Sequence changes in a minibinder against shikimate kinase

The target was shikimate kinase from Bacillaceae.

Target sequence: MTDKEKNIYLIGFMGVGKTTIGKQLAEKLNKIFIDLDEYIESKEQRSIKEIFSNNGEVFFRQLESDGLQKLKNESAIIATGGGIVENEQNVNVMKQTGVVIFLNAPFHVLLDRIKHDQSRPLTKGGENGLYKRYYDRLPHYHLAHVHFDTSEQTPDQVCHQIIHHLMYREAEK

Starting binder sequence: QESYSEKFKDVFKELDKNQKEFAKVRLLFKKVIERLTGGKIDSDEEFYLFLLFMLGYIKNEKVRKLFEKLAKQ

Structure prediction before any mutation:
Amino acid sequence: MTDKEKNIYLIGFMGVGKTTIGKQLAEKLNKIFIDLDEYIESKEQRSIKEIFSNNGEVFFRQLESDGLQKLKNESAIIATGGGIVENEQNVNVMKQTGVVIFLNAPFHVLLDRIKHDQSRPLTKGGENGLYKRYYDRLPHYHLAHVHFDTSEQTPDQVCHQIIHHLMYREAEK
Amino acid sequence: QESYSEKFKDVFKELDKNQKEFAKVRLLFKKVIERLTGGKIDSDEEFYLFLLFMLGYIKNEKVRKLFEKLAKQ
């Protein structure tokens, strides 16, 4: 199975630009774009916030894993939630069924974006909690096949780098 | 409750310069602490201990060498 027949998974922390870059990448590659969080909400007929409130995080993480299993044989660009990598089996499934791309930026850039997004106030543990979540997840993000920095580039420039990398991977086979 | 961004500024600066290497240190530190405490330490307290450890790690060659030796065991 060639890389162009597999999924392309975007992982990374909140504020890094997974949805924006994912949609543009899907347009450029003529692929379906799927946001896994939206997929879960559609299947559950409720928001992720409601799922957390009513059933808890462990339940949501299971829905994440189930959704990934159901989408693993697509040929899509899949943007994932920032915490999908907390279950190492999810990383394994993504690497077995597609190309895993870590979108990253220095944490102070991500923190500034989160703080300036008036629609998304700081969550549990405040700013200190965001430091903990980022650095707890960082080892798992680096299990990706490749990473790209989004901090000083446009979404279009990042997409170009991703496409160039995908062409290089295909040529090496 | 002191701000991590002020107290650990130098730690985060260094972590971000060498993320791949320090991701390995973060993971290994978690494993060591989990073994020593039997998994009974609170995760927020464990992270705070990691940040304190990193203050020594970036400033003290003996701390780095000791950790590297423990990591091989």

All structures and binding effects described here were predicted by computation, and none was measured.

Trial 1 applied Y4H/F12A/S43T/F47L to the starting binder, the current lead. Binder Y4 lay against target N128 and Y131, with a backbone hydrogen bond to N128. Binder F12 touched target Y131 and Y135, binder F47 touched both tyrosines and K132, and binder S43 grazed target K132. The predicted call was much worse. The variant could not be placed reliably on the target. Shrinking several aromatic side chains together probably removed too much of the cover over the target tyrosines.

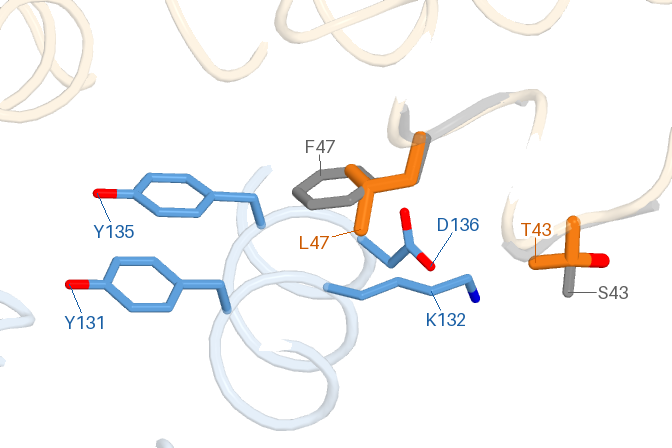
F47L and S43T, laid onto the earlier design's pose near target Y131, K132, Y135 and D136, with old side chains gray, new ones orange and target residues blue. The close-ups each come from a single predicted structure, whose polar contacts are dashed; the discussion ignores those that don't recur across predictions.

Trial 2 made E14L/Q19P/V63I/E68L. Binder Q19, in helix 2, hydrogen bonded to target N104, Y134 and H142 and touched L138. The other positions had no lasting target contact. The variant was judged likely to bind far less avidly than the current lead, and no dependable complex emerged. Q19P was the natural suspect, since proline cannot make glutamine's side-chain hydrogen bonds and tends to disrupt helices.

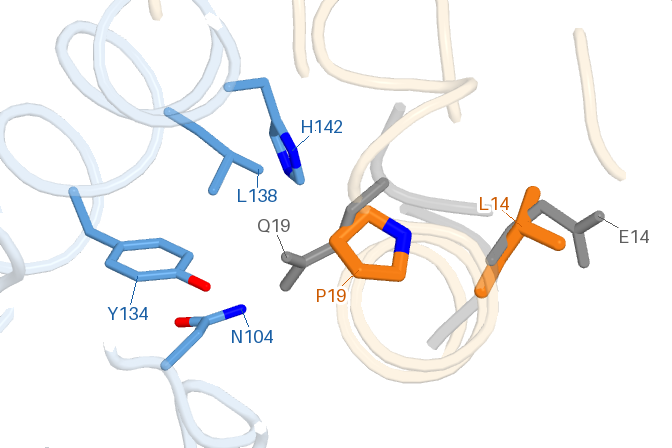
Q19P and E14L, with target N104, Y134, L138 and H142.

Trial 3 made L27Y/S43Y. Binder L27 rested on target P139, and binder S43 sat at the fringe of target K132. Computed against the current lead, the outcome was strongly negative for binding. The binding geometry was left uncertain, perhaps because one or both sites lacked room for a tyrosine ring.

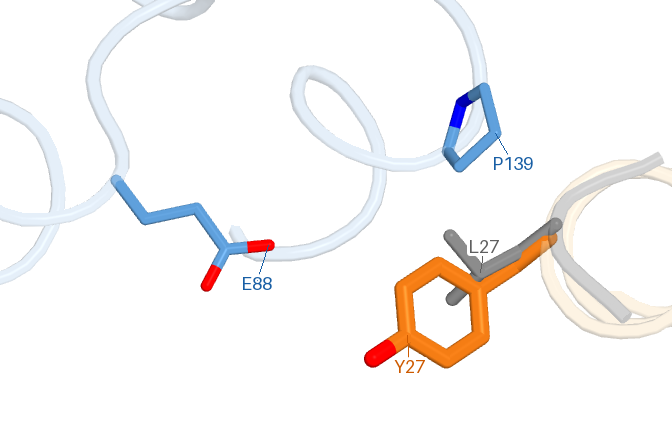
L27Y, with target E88 and P139.

Trial 4 made Y4E/F12Y in binder helix 1, where Y4 touched target N128 and Y131 and F12 touched target Y131 and Y135. In the prediction, the variant engaged the target much less strongly than the current lead did. It had no trustworthy placement. A carboxylate and an added hydroxyl may have suited this aromatic patch poorly, although their effects could not be separated.

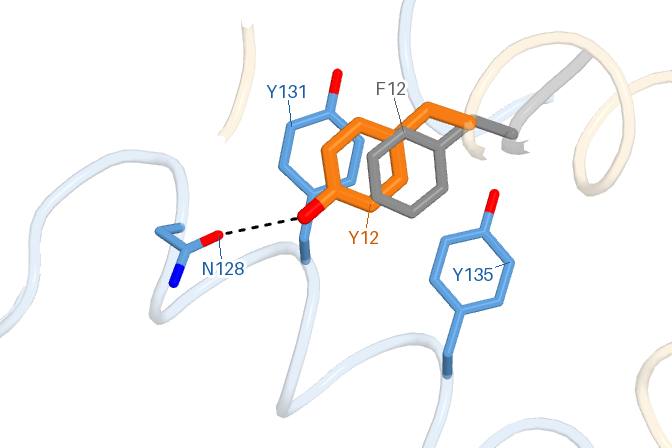
F12Y, with target N128, Y131 and Y135.

Trial 5 made Y4M/K20N. Binder Y4 bridged target N128 and Y131, and binder K20 leaned on target H142. The variant was expected to associate far less readily than the current lead. Binder M4 still touched target N128 but lost Y131, and the backbone hydrogen bonds from binder positions 2 and 4 to N128 disappeared. Binder N20 stayed against target H142, and binder D16 gained contact with target P106. A loosened binder N-terminus was a plausible cause.

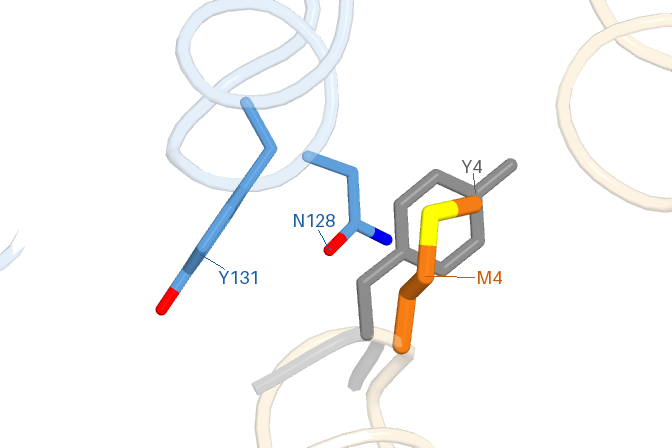
Y4M, with target N128 and Y131.

Trial 6 made L15Y/F47W. Binder L15 touched target Y135, and binder F47, in helix 3, lay across target Y131, K132 and Y135. The computed call was worse. Binder Y15 additionally reached target L138, and binder W47 kept the old contacts while hydrogen bonding to target N128. However, binder E2 and Y4 lost their backbone bonds to N128, suggesting that the larger indole displaced the N-terminus.

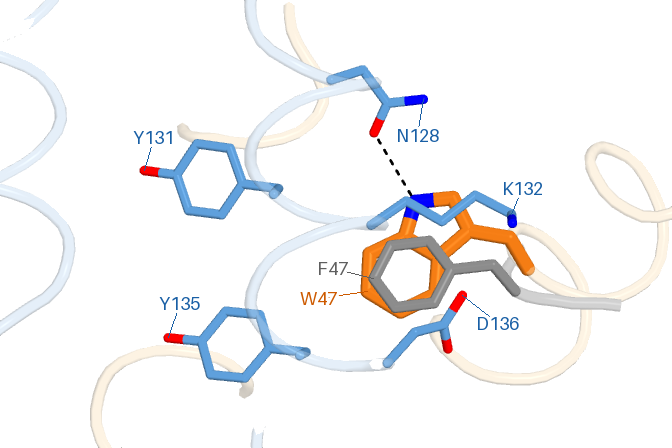
F47W, with target N128, Y131, K132, Y135 and D136.

Trial 7 made L15M/K20E, at binder positions touching target Y135 and H142, respectively. The variant was predicted to bind more avidly than the current lead. Both new residues kept the same partners, so the contacts did not explain the gain. Flexible methionine may have fitted the tyrosine better, or glutamate may have suited the histidine. Both changes were carried forward in the new lead.

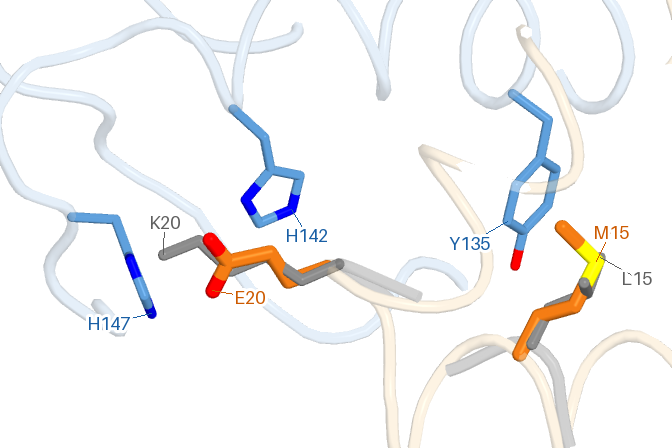
K20E and L15M, with target Y135, H142 and H147.

Trial 8 made E2R/F47V. Binder E2, in the N-terminal loop, now only brushed target N128, while binder F47 still covered target Y131, K132 and Y135. Relative to the current lead, the computed outcome was strongly negative for binding. No reliable bound arrangement was found. Valine was probably too short to span that surface, though the charge reversal at binder position 2 could have contributed.

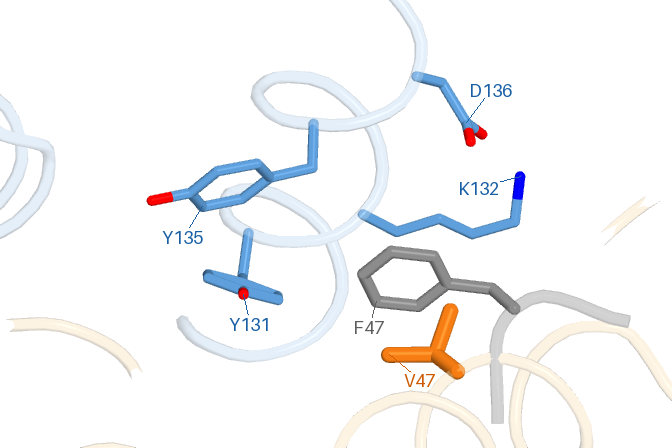
F47V, with target Y131, K132, Y135 and D136.

Trial 9 made R26Q/F47M. Binder R26 formed a salt bridge with target D136 and touched P139, and binder F47 sat on the target's Y131/K132/Y135 patch. As modelled, the variant engaged the target far less strongly than the current lead did. Binder Q26 kept target P139 and hydrogen bonded to the Y135 backbone. Binder M47 touched target K132, Y135 and D136 but left Y131, and binder S5 lost its hydrogen bond to target E127. New salt bridges, from binder K30 to target D136 and binder D44 to target K132, apparently could not offset the weaker hold around Y131.

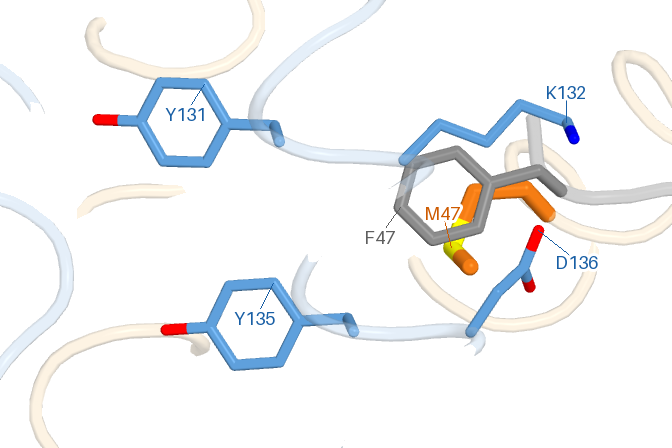
F47M, with target Y131, K132, Y135 and D136.

Trial 10 made E20K/R26Y, restoring lysine where binder E20 touched target H142 and replacing the arginine paired with target D136. The variant was predicted to associate about as readily as the current lead, which was retained. Binder K20 still touched target H142. Binder Y26 lay against target Y135 and D136 and hydrogen bonded to D136, while binder K30 took over the salt bridge. The arginine therefore seemed replaceable, although the two changes might have had offsetting effects.

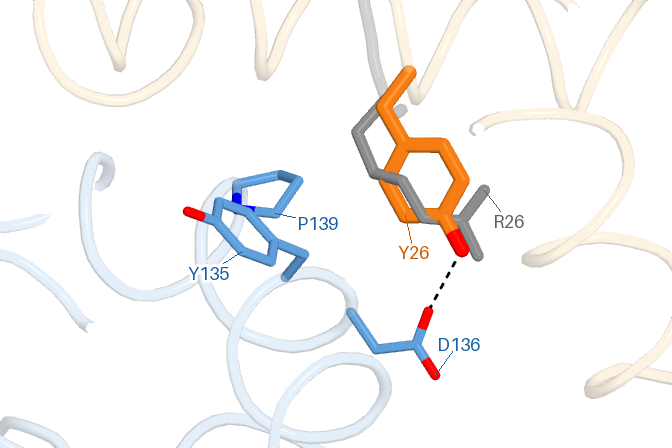
R26Y, with target Y135, D136 and P139.

Trial 11 made E2D/R26K/L27F/F47W. Binder E2 skimmed target N128, binder R26 paired with target D136, binder R26 and L27 touched target P139, and binder F47 covered target Y131, K132 and Y135. The predicted call was much worse. Binder K26 kept the salt bridge, binder D2 and W47 hydrogen bonded to target N128, and binder D16 gained contact with target P106 and F107. But binder F27 lost target P139, binder Y4 and S5 came away from target Y131, and Y4 lost its backbone bond to N128. As in trial 6, tryptophan may have crowded the start of helix 1.

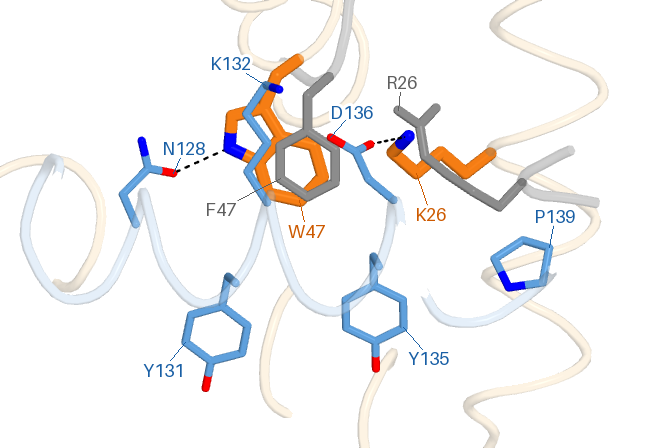
F47W and R26K, with target N128, Y131, K132, Y135, D136 and P139.

Trial 12 made F12W/E20T/A23Y/S43W. Binder F12 touched target Y131 and Y135, binder E20 touched target H142, binder A23 nestled against target L138 and P139, and binder S43 lay near target K132. The variant was expected to bind far less avidly than the current lead, and its position on the target was unresolved. The added bulk, especially in place of a close-fitting alanine, probably kept the surfaces apart.

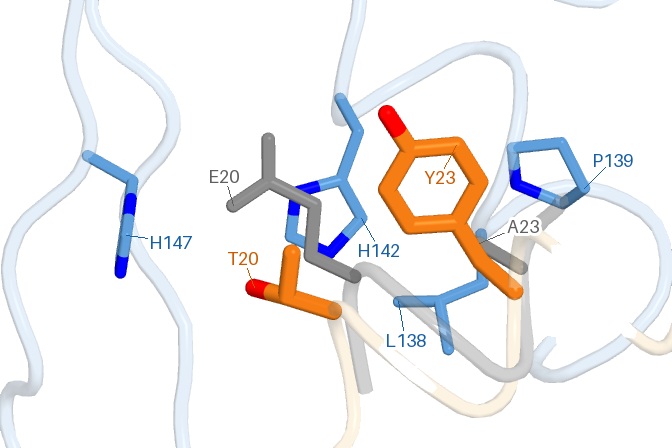
A23Y and E20T, with target L138, P139, H142 and H147.

Trial 13 made D16V/L27F. Binder D16 hydrogen bonded to target Y135 and the backbone of target F107, and binder L27 touched target P139. The computed outcome was strongly negative for binding compared with the current lead. No credible complex was obtained. Valine could not supply aspartate's hydrogen bonds, and phenylalanine had already missed P139 in trial 11, so either change could have been responsible.

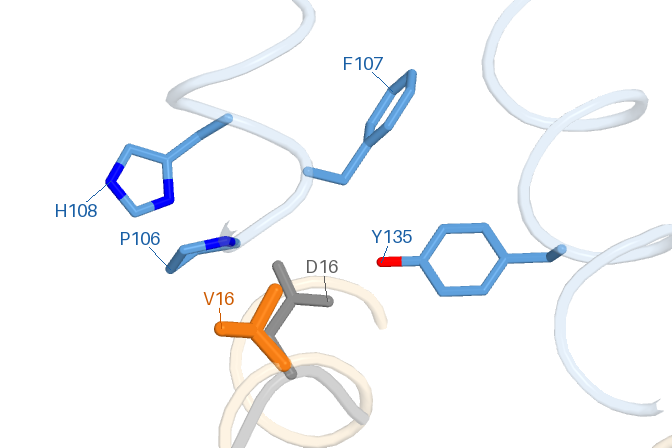
D16V, laid onto the earlier design's pose, with target P106, F107, H108 and Y135.

Trial 14 made I58L/E68Y, in binder helices 3 and 4, where neither residue had a persistent target contact. The variant was predicted to engage the target more strongly than the current lead did. The new residues also stayed clear of the target, so contacts offered no explanation, though an effect on the binder's own fold was possible. Both changes joined the lead.

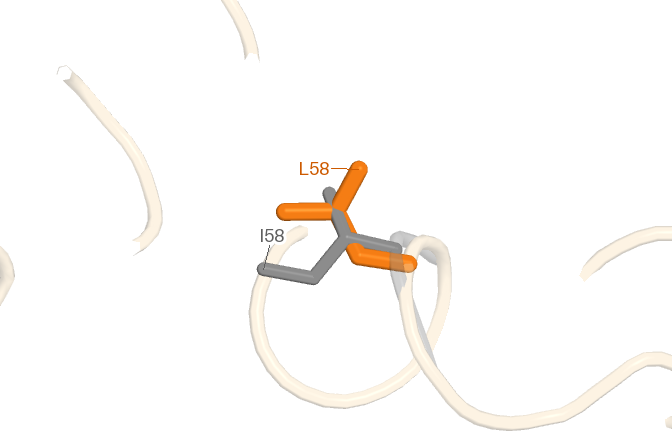
I58L, with no target residue close enough to be drawn.

Trial 15 made M15Q/V25I/R26I/L36K. Binder M15 touched target Y135, and binder R26 paired with target D136 and touched P139. Binder V25 and L36 had no regular target contact. The variant was predicted to associate more readily than the current lead. Binder Q15 moved to target Y134, binder I26 lay against target Y135 and P139, and binder I25 and K36 stayed off the interface. Binder D16 gave up its hydrogen bond to target Y135 but gained one to H108 and touched P106, while binder Q19 bonded to the target A105 backbone. Binder Y4 lost target Y131, and binder F12 lost target Y135. A closer fit around target residues 105–108, with nonpolar contact from I26, may have outweighed those losses. All four changes were kept, and none could be credited alone.

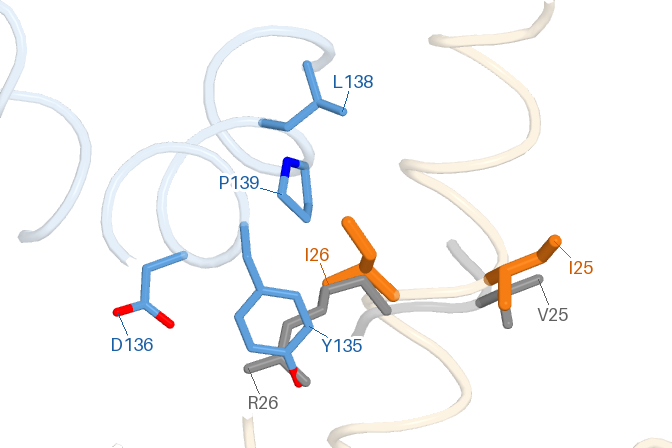
R26I and V25I, with target Y135, D136, L138 and P139.

The best design overall came from trial 15 and carried L15Q/K20E/V25I/R26I/L36K/I58L/E68Y relative to the start. It was predicted to bind far better than the starting binder, and its modelled interface was of high confidence.

Final binder sequence: QESYSEKFKDVFKEQDKNQEEFAKIILLFKKVIERKTGGKIDSDEEFYLFLLFMLGYLKNEKVRKLFYKLAKQ

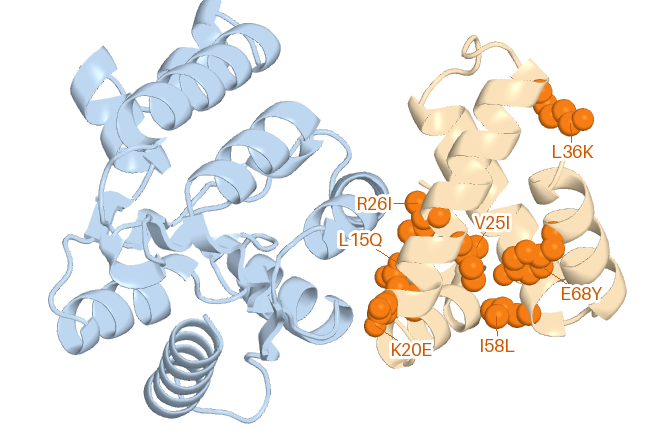
The whole final complex, with the target pale blue, the binder pale orange and side chains that differ from the start as orange spheres.

Overall, the predictions favored a binder that covered target Y131, K132, Y135 and P139 with well-fitting nonpolar side chains and placed hydrogen bonds around them. Binder positions 12 and 47 did best as phenylalanine, and position 4 as tyrosine, with the N-terminal backbone bonded to target N128 and binder S5 to target E127. Polar binder D16 and Q19 held target residues 104–108 and Y134. Small A23 fitted beside target L138, and L27 suited target P139.

The binder had more latitude at position 15 (methionine or glutamine), position 20 (glutamate or lysine) and position 26 (arginine, tyrosine or isoleucine), with K30 able to supply the salt bridge to target D136. The predictions disfavored variants that replaced binder Y4, F12 or F47, removed the polar groups at 16 or 19, or put rings at 23, 27 or 43. Because every trial combined changes, these preferences for individual positions remained inferences.